# Nanobody variants against a DtxR-type helix-turn-helix protein

A tyrosine on a target helix lay against two loops of the starting nanobody. The target was an HTH dtxR-type domain-containing protein from Eubacteriales. Nothing was measured in a lab: every structure and outcome here was a computed prediction.

Target sequence: MEGLLLKIQESAENYLETILIISLRQEHVRSIDIVNELDFSKPSVSVAMKNLRLNGYIKMDSNGFITLTDAGRQIAETIYERHTLLSKWLTKLGVEPQIAAADACRIEHVISKESFEAIKKHTQNSISEQ

Starting nanobody: QVQLQESGGGLVQAGGSLRLSCAASGFTSIIYTDGWYRQAPGKEREFVAWIDGLGDTGYADSVKGRFTISRDNAKNTVYLQMNSLKPEDTAVYYCARKTLLSASVKRYWGQGTQVTVSS

The two are predicted to dock like this:
């Protein structure tokens, strides 16, 4: 049961982060953009978007354009920050960049806020030292 | 006080190469996508290439295979390597950063740098 709930949470967070990422590249986000970005099936993405909308994380207008709500945006921003900082951290530790990015993507959903903030502070101190 | 400052433009003969640079300063958000756009006289500004904070890239069809976008995070600088230049590449090239600020995505522009490809 617990592992299934974590998988559901990771999927929702992955979709929200993806919507944010696409919105930084182009003016409008549609379900087909998410399908292409994640390489998931159209039915799976459709079900996910319906659930995110019903739970108040996204809005979808009559043209099918998807936007994040404040709640969805806060989640997407948190995951995005974790993604980028964890990837940089692992690369600094000597992990090959492609592996670091893949592992950051796996870690970003499960790491505690306390642990992430400790890593963030450590990474920023190293950058500040030059 | 955010700033994007382009450099590296100039006059070059067809078939030549140029490397454009865009130095970013004053930005506090780590959530952004950088890009290059260009505007020829009498035309609308058009997309050239983007690079996001995760390292993924995208290109306009007209420049694929000839242009490469990259980033040096230590220098907070984005580059556009332009090879096999054609007269139709002549334009003012603009660096842009699209970032999430407060409740909305905002795009910031540099001043532009002229690229002229002759004969």
């Amino acid at each position: 049961m617990e592992g299934l709930l974590l998988k559901i949470q990771e999927s929702a967070e992955n979709y929200l982060e993806t919507i944010l990422i696409i919105s930084l590249r182009q003016e409008h986000v549609r379900s087909i953009d998410i399908v292409n970005e994640l390489d998931f099936s159209k039915p799976s993405v459709s079900v996910a978007m319906k659930n995110l909308r019903l739970n108040g994380y996204i809005k979808m207008d009559s043209n099918g354009f998807i936007t994040l709500t404040d709640a969805g945006r806060q989640i997407a921003e948190t995951i995005y920050e974790r993604h980028t900082l964890l990837s940089k951290w692992l690369t600094k530790l000597g992990v090959e960049p492609q592996i670091a990015a893949a592992d950051a993507c796996r870690i970003e959903h499960v790491i505690s806020k306390e642990s992430f903030e400790a890593i963030k502070k450590h990474t920023q101190n190293s950058i500040s030292e030059q | 006080q955010v700033q994007l400052q382009e450099s590296g433009g100039g006059l070059v003969q067809a078939g030549g190469s140029l490397r454009l640079s865009c130095a970013a300063s004053g930005f506090t958000s780590i959530i952004y996508t950088d890009g290059w756009y260009r505007q020829a006289p009498g035309k609308e500004r058009e997309f050239v290439a983007w690079i996001d904070g995760l390292g993924d890239t995208g290109y306009a069809d007209s420049v694929k295979g000839r242009f490469t976008i990259s980033r040096d995070n230590a220098k907070n600088t984005v580059y556009l390597q332009m090879n096999s230049l054609k007269p139709e590449d002549t334009a003012v090239y603009y660096c842009a950063r699209k970032t999430l600020l407060s409740a909305s995505v905002k795009r910031y522009w540099g001043q532009g740098t002229q690229v002229t490809v002759s004969s």

Numbering ran sequentially along each chain, without an antibody scheme. The binder's CDR1 lay across target Leu20, Leu24 and the helix bearing Tyr80. CDR2 reached from Tyr80 to Arg25, and CDR3 from Gln26 to Arg73 and Glu77. Each design was made from the template, the best variant up to that point.

## CDR1 and CDR2 between Arg25 and Tyr80

Predicted binding verdict, Asp52 to Ala in the binder: much worse. Asp52 had formed a salt bridge with target Arg25, which a methyl side chain could not replace. The variant had no reliable placement on the target, suggesting that this charge pair helped anchor CDR2.

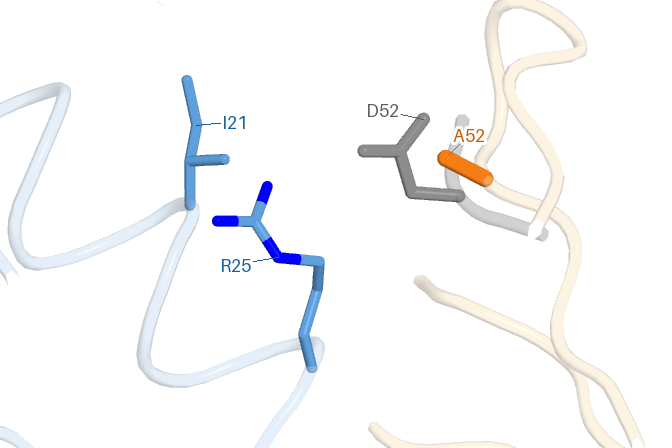
Binder Asp52 to Ala, with the old side chain in gray, the new one in orange, and target Ile21 and Arg25 in blue. In every panel, a dashed line is a polar contact in that particular model; the discussion ignores those that don't recur across predictions.

Logged binder Thr33 to Glu with Leu54 to Thr. Predicted affinity fell sharply. Thr33 had rested against target Leu24, and Leu54 among Ile21, Tyr80, His83 and Thr84. The new arrangement was uncertain. Either a charge beside Leu24 or reduced hydrophobic contact at position 54 could have been responsible.

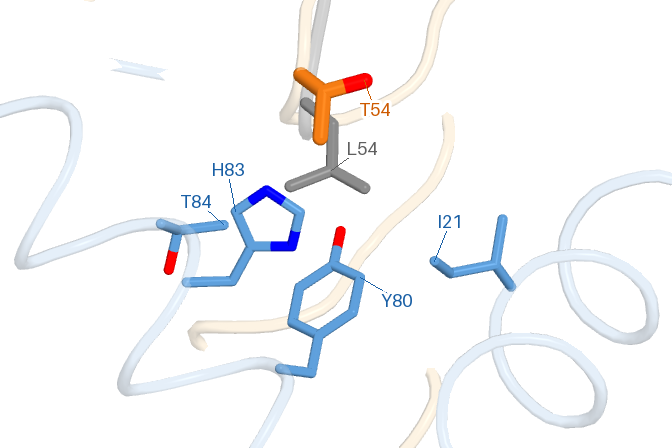
Binder Leu54 to Thr, overlaid on the template's pose, with target Ile21, Tyr80, His83 and Thr84.

Binder Gly53 to Val was annotated as probably a worse binder in the model. The glycine backbone had hydrogen-bonded to target Tyr80. No dependable pose emerged with valine, whose branched side chain may have hindered that close approach.

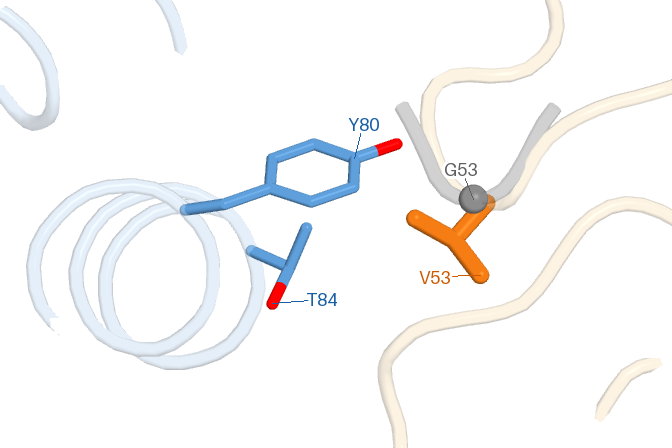
Binder Gly53 to Val beside target Tyr80 and Thr84.

The computed verdict on binder Ile31 to Leu was far weaker binding. Ile31 had fitted against target Leu20, Glu77 and Tyr80, whereas the variant could not be placed with confidence. Leucine kept the size and hydrophobicity but moved the branch point, so shape probably mattered here.

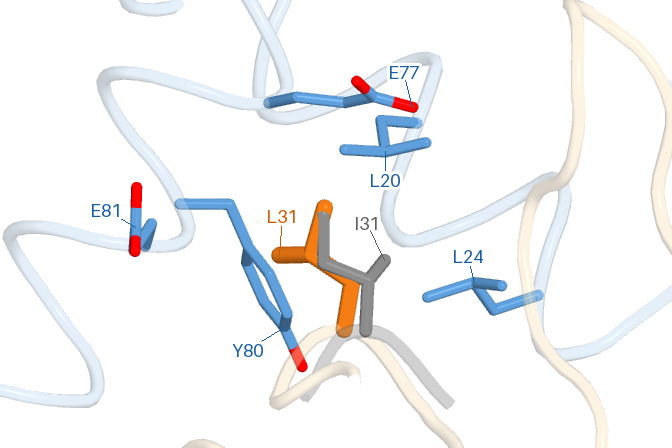
Binder Ile31 to Leu among target Leu20, Leu24, Glu77, Tyr80 and Glu81.

Logged binder Gly53 to Phe. Expected affinity: greatly worsened. Whether the backbone bond to target Tyr80 survived was unclear, since the pose was unreliable. The ring fared worse than valine, consistent with little room for a side chain.

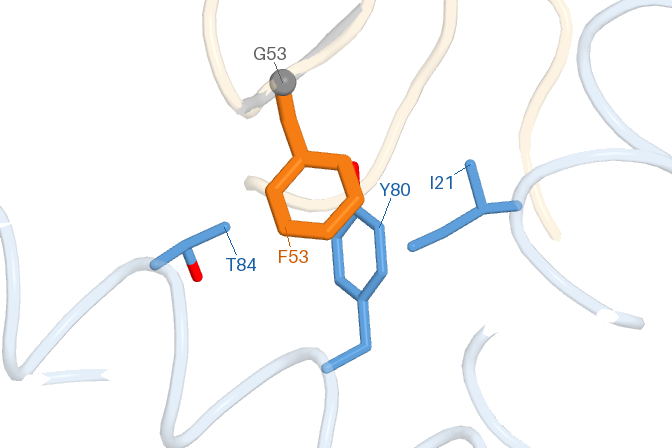
Binder Gly53 to Phe, laid onto the template's pose, near target Ile21, Tyr80 and Thr84.

For binder Thr33 to His, the prediction read: probably a much worse binder. The small threonine had sat against target Leu24, where an imidazole ring may have been too bulky. The modelled complex was too uncertain to confirm this.

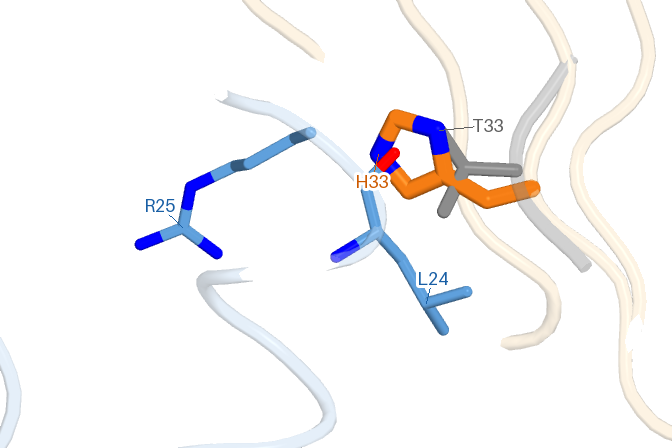
Binder Thr33 to His next to target Leu24 and Arg25.

Modelled binding verdict, Ile31 to Glu in the binder: much worse. No trustworthy contacts replaced those with target Leu20, Glu77 and Tyr80. A carboxylate plausibly suited neither the nonpolar surface nor the target's nearby glutamates. The starting nanobody remained the template.

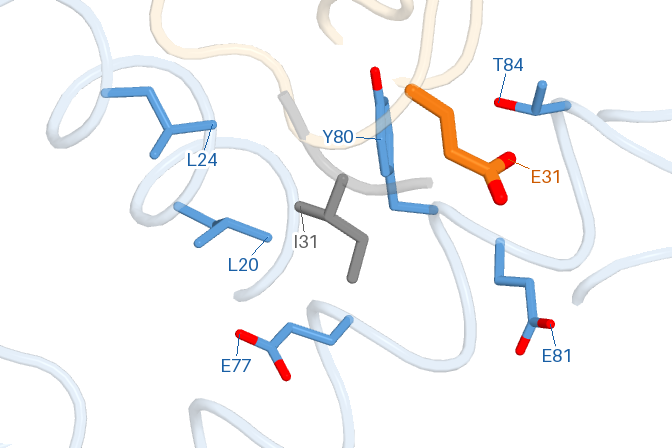
Binder Ile31 to Glu with target residues including Leu20, Glu77, Tyr80 and Glu81.

## CDR3 beside Arg73

Logged binder Leu101 to Gly with Ala103 to Asp. Predicted affinity improved. Leu101 had made no consistent target contact, and Ala103 had only grazed Arg73. Afterward, both positions formed backbone hydrogen bonds with that target arginine. Glycine may have let the loop settle closer, and aspartate may have suited the positive charge, but neither mutation was tried alone. Both entered the template.

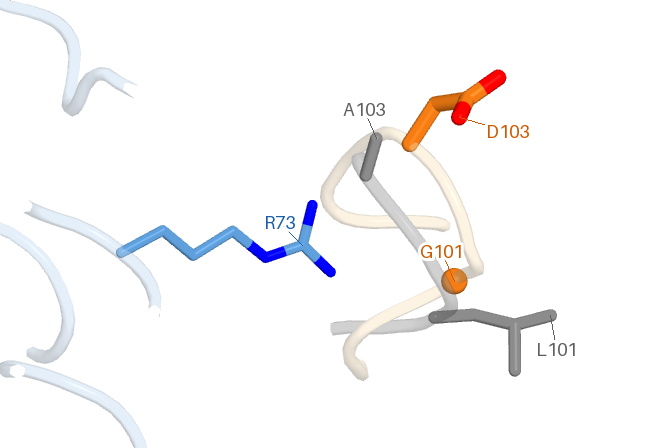
Binder Leu101 to Gly and Ala103 to Asp beside target Arg73.

## Around the Tyr80 helix

Binder Ile30 to Leu was computed to be probably a neutral change. Packing against target Glu81 gave way to a glancing contact with Tyr80. This position seemed less demanding than its neighbor, binder Ile31. The template kept Ile30.

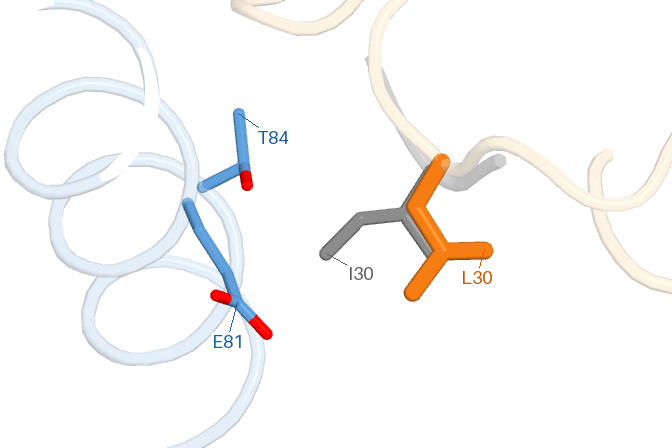
Binder Ile30 to Leu near target Glu81 and Thr84.

Predicted binding verdict, Leu54 to Tyr in the binder: improved. Tyrosine kept the contacts with target Ile21, Tyr80, His83 and Thr84, and added packing and a hydrogen bond with Glu17. Binder Thr33 also came against target Arg25. The ring probably filled the same hollow while carrying its hydroxyl to a polar partner. This design became the template.

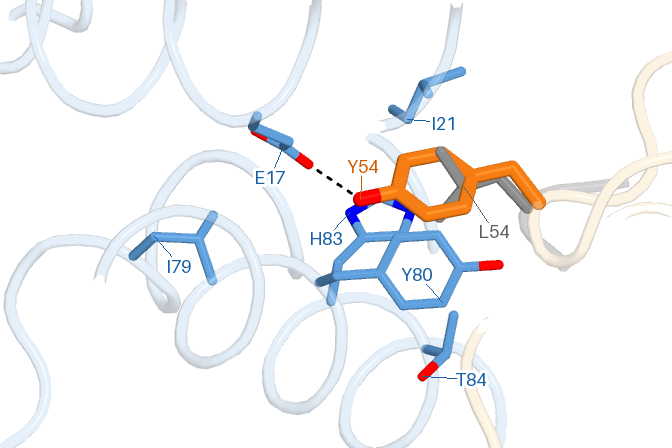
Binder Leu54 to Tyr among target Glu17, Ile21, Ile79, Tyr80, His83 and Thr84.

## Along the stretch from Glu17 to Gln26

Logged binder Asp56 to His. Expected affinity was roughly maintained. A salt bridge with target Arg25 dwindled to a light touch, and binder Thr33 lost its contact with that arginine. The bridge apparently contributed little, unlike the one from binder Asp52. The mutation was not carried forward.

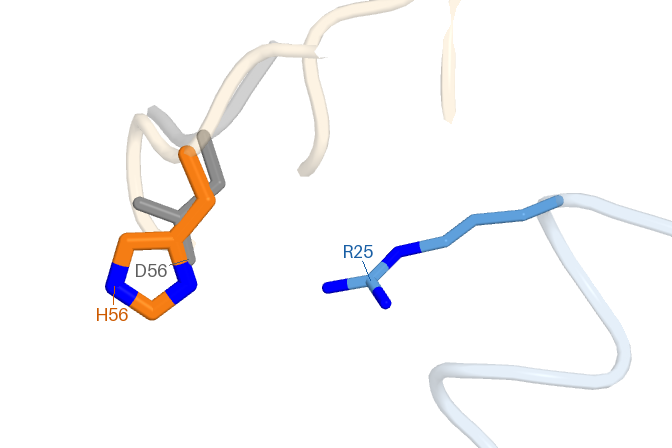
Binder Asp56 to His beside target Arg25.

Binder Tyr54 to Lys with Lys98 to Asp was annotated as probably binding far worse in the model. Lys98 had hydrogen-bonded to the backbone of target Ser23 and Gln26 while lying against Leu24. A short acid could hardly do the same, and position 54 also lost its ring. The pose was unresolved, and the two effects could not be separated.

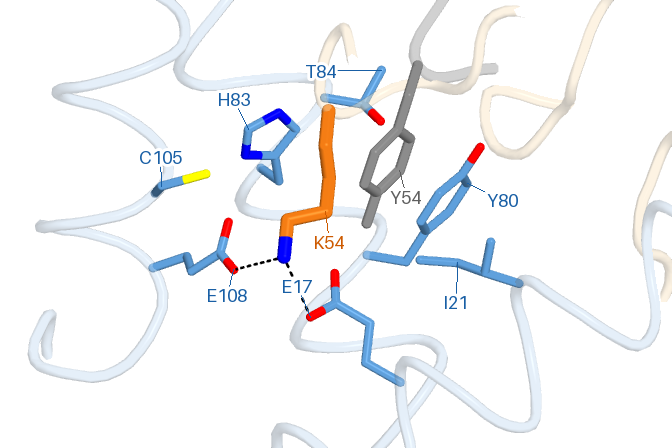
Binder Tyr54 to Lys with target residues including Glu17, Ile21, Tyr80 and His83.

The computed verdict on binder Lys98 to Tyr alone was much weaker binding, with no convincing pose. Lysine's amine had probably capped the backbone carbonyls of target Ser23 and Gln26 at the end of a helix, a role ill suited to a rigid, neutral ring.

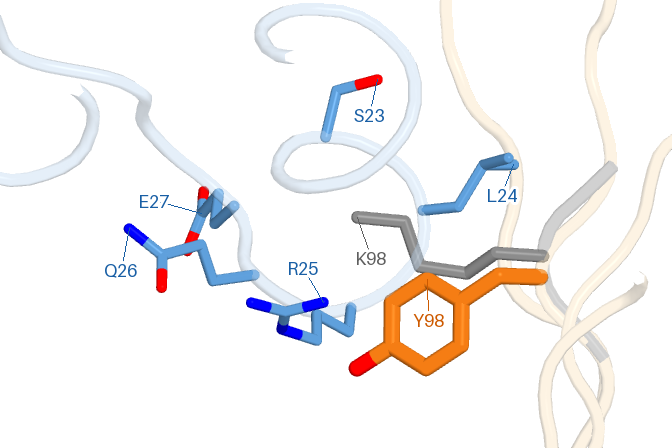
Binder Lys98 to Tyr beside target Ser23 through Glu27.

Logged binder Thr33 to Val with Tyr54 to Ser. Predicted affinity dropped steeply. Valine removed a hydroxyl beside target Leu24 and Arg25, while serine was probably too short to span from target Tyr80 to Glu17. The new contacts were uncertain, and neither mutation could be blamed individually.

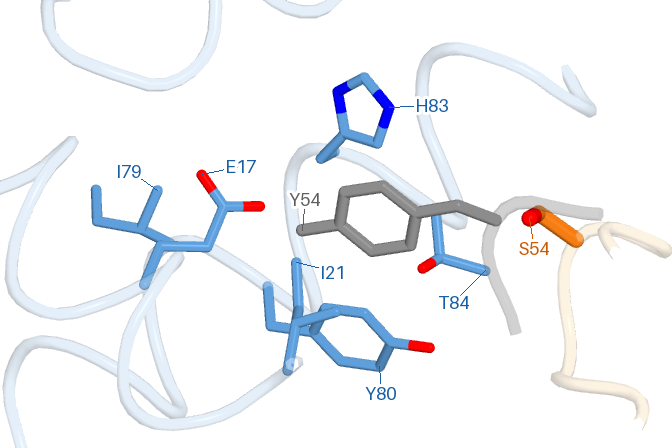
Binder Tyr54 to Ser among target Glu17, Ile21, Ile79, Tyr80, His83 and Thr84.

For binder Asp52 to Glu, the prediction read: probably a far worse binder. Although the charge was preserved, the complex lost its well-defined arrangement. The extra methylene may have pushed the carboxylate out of register with target Arg25.

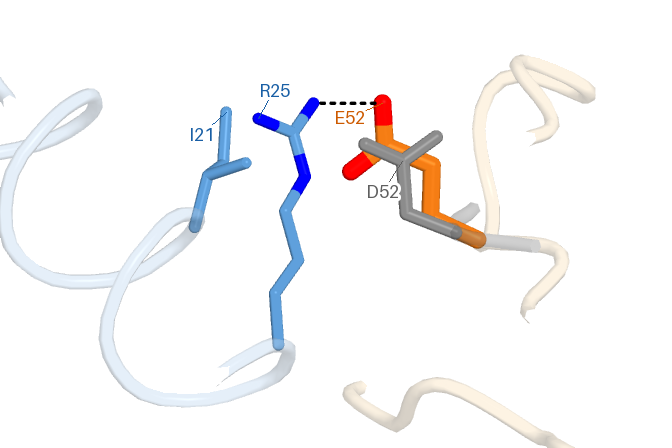
Binder Asp52 to Glu near target Ile21 and Arg25.

Modelled binding verdict, Asp52 to Thr in the binder: much worse. Threonine offered no charge for target Arg25, and the placement was again doubtful. Together with alanine and glutamate, it suggested that the salt bridge needed both aspartate's charge and its length. The template stayed unchanged.

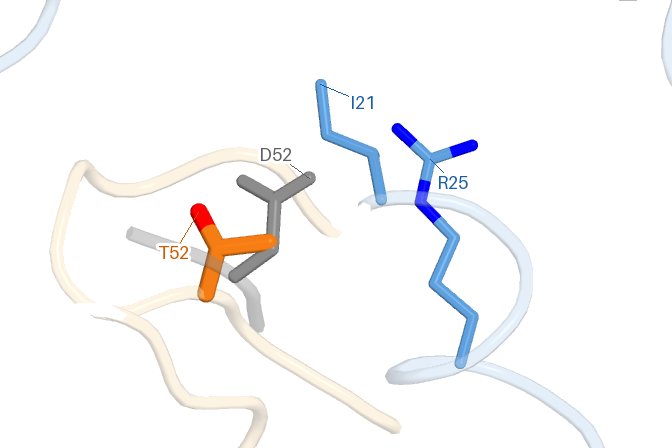
Binder Asp52 to Thr, superimposed on the template's pose, with target Ile21 and Arg25.

## The CDR3 and CDR2 flanks

Logged binder Leu100 to Ser. Predicted affinity rose. Leucine had leaned on target Leu20, Arg73 and Glu77, whereas serine hydrogen-bonded to Arg73 and Glu77. A small hydroxyl probably matched this charged patch better than a hydrophobic branch did. Ser100 joined the template.

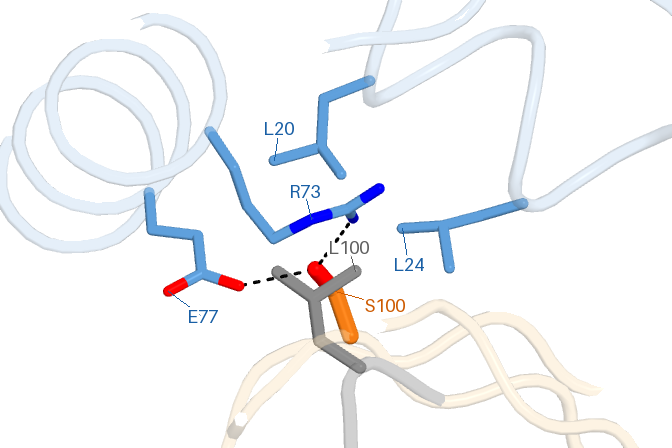
Binder Leu100 to Ser with target Leu20, Leu24, Arg73 and Glu77.

Binder Trp50 to Asp with Tyr54 to Ile was computed to be probably a much worse binder. Trp50 had lain against target Arg25, and Tyr54 had bonded to Glu17. An acid near the arginine evidently did not offset losing both rings, but no reliable structure showed which loss mattered more. Neither mutation was kept.

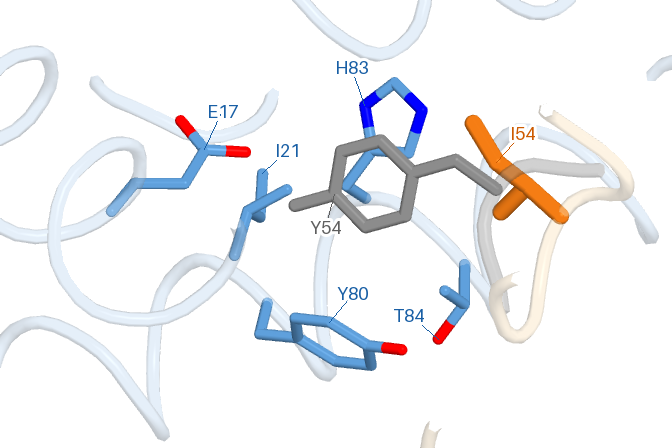
Binder Tyr54 to Ile, overlaid on the template's pose, among target Glu17, Ile21, Tyr80, His83 and Thr84.

## The whole interface

The best design carried Leu54 to Tyr, Leu100 to Ser, Leu101 to Gly and Ala103 to Asp. It ranked far above the start, with a confidently predicted interface.

Final sequence: QVQLQESGGGLVQAGGSLRLSCAASGFTSIIYTDGWYRQAPGKEREFVAWIDGYGDTGYADSVKGRFTISRDNAKNTVYLQMNSLKPEDTAVYYCARKTSGSDSVKRYWGQGTQVTVSS

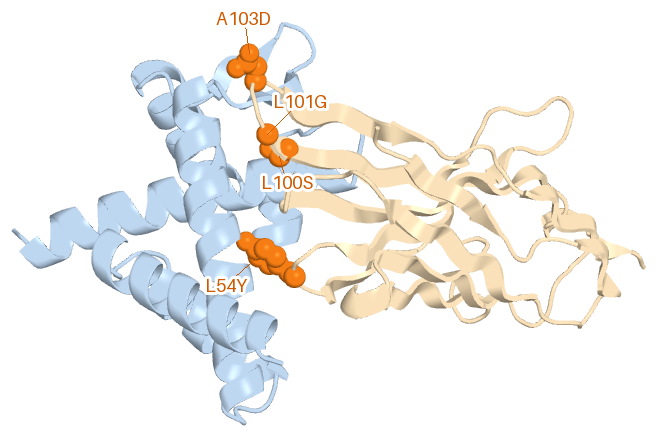
The final complex, with the target in pale blue, the binder in pale orange, and side chains that differ from the start as orange spheres.

In this complex, the backbone of binder Gly101 bonded to target Glu77 rather than Arg73, and binder Asp103 sat near the like charge of target Asp70. Binder Arg107 formed a salt bridge with target Glu27, while Asp56 no longer figured among the binder's contacts.

The predictions favored a closely fitted binder core: Ile31 against target Glu77 and Tyr80, a small Thr33 over Leu24, Asp52 paired with Arg25, Gly53 beside Tyr80, and Lys98 reaching the Ser23 and Gln26 backbone. They preferred tyrosine at binder position 54, serine at 100, and Gly101 with Asp103 as a pair. Positions 30 and 56 each tolerated the one substitution tried. The predictions disfavored reshaping or charging position 31, adding bulk at 33 or 53, altering the charge or length at 52, and replacing the lysine at 98.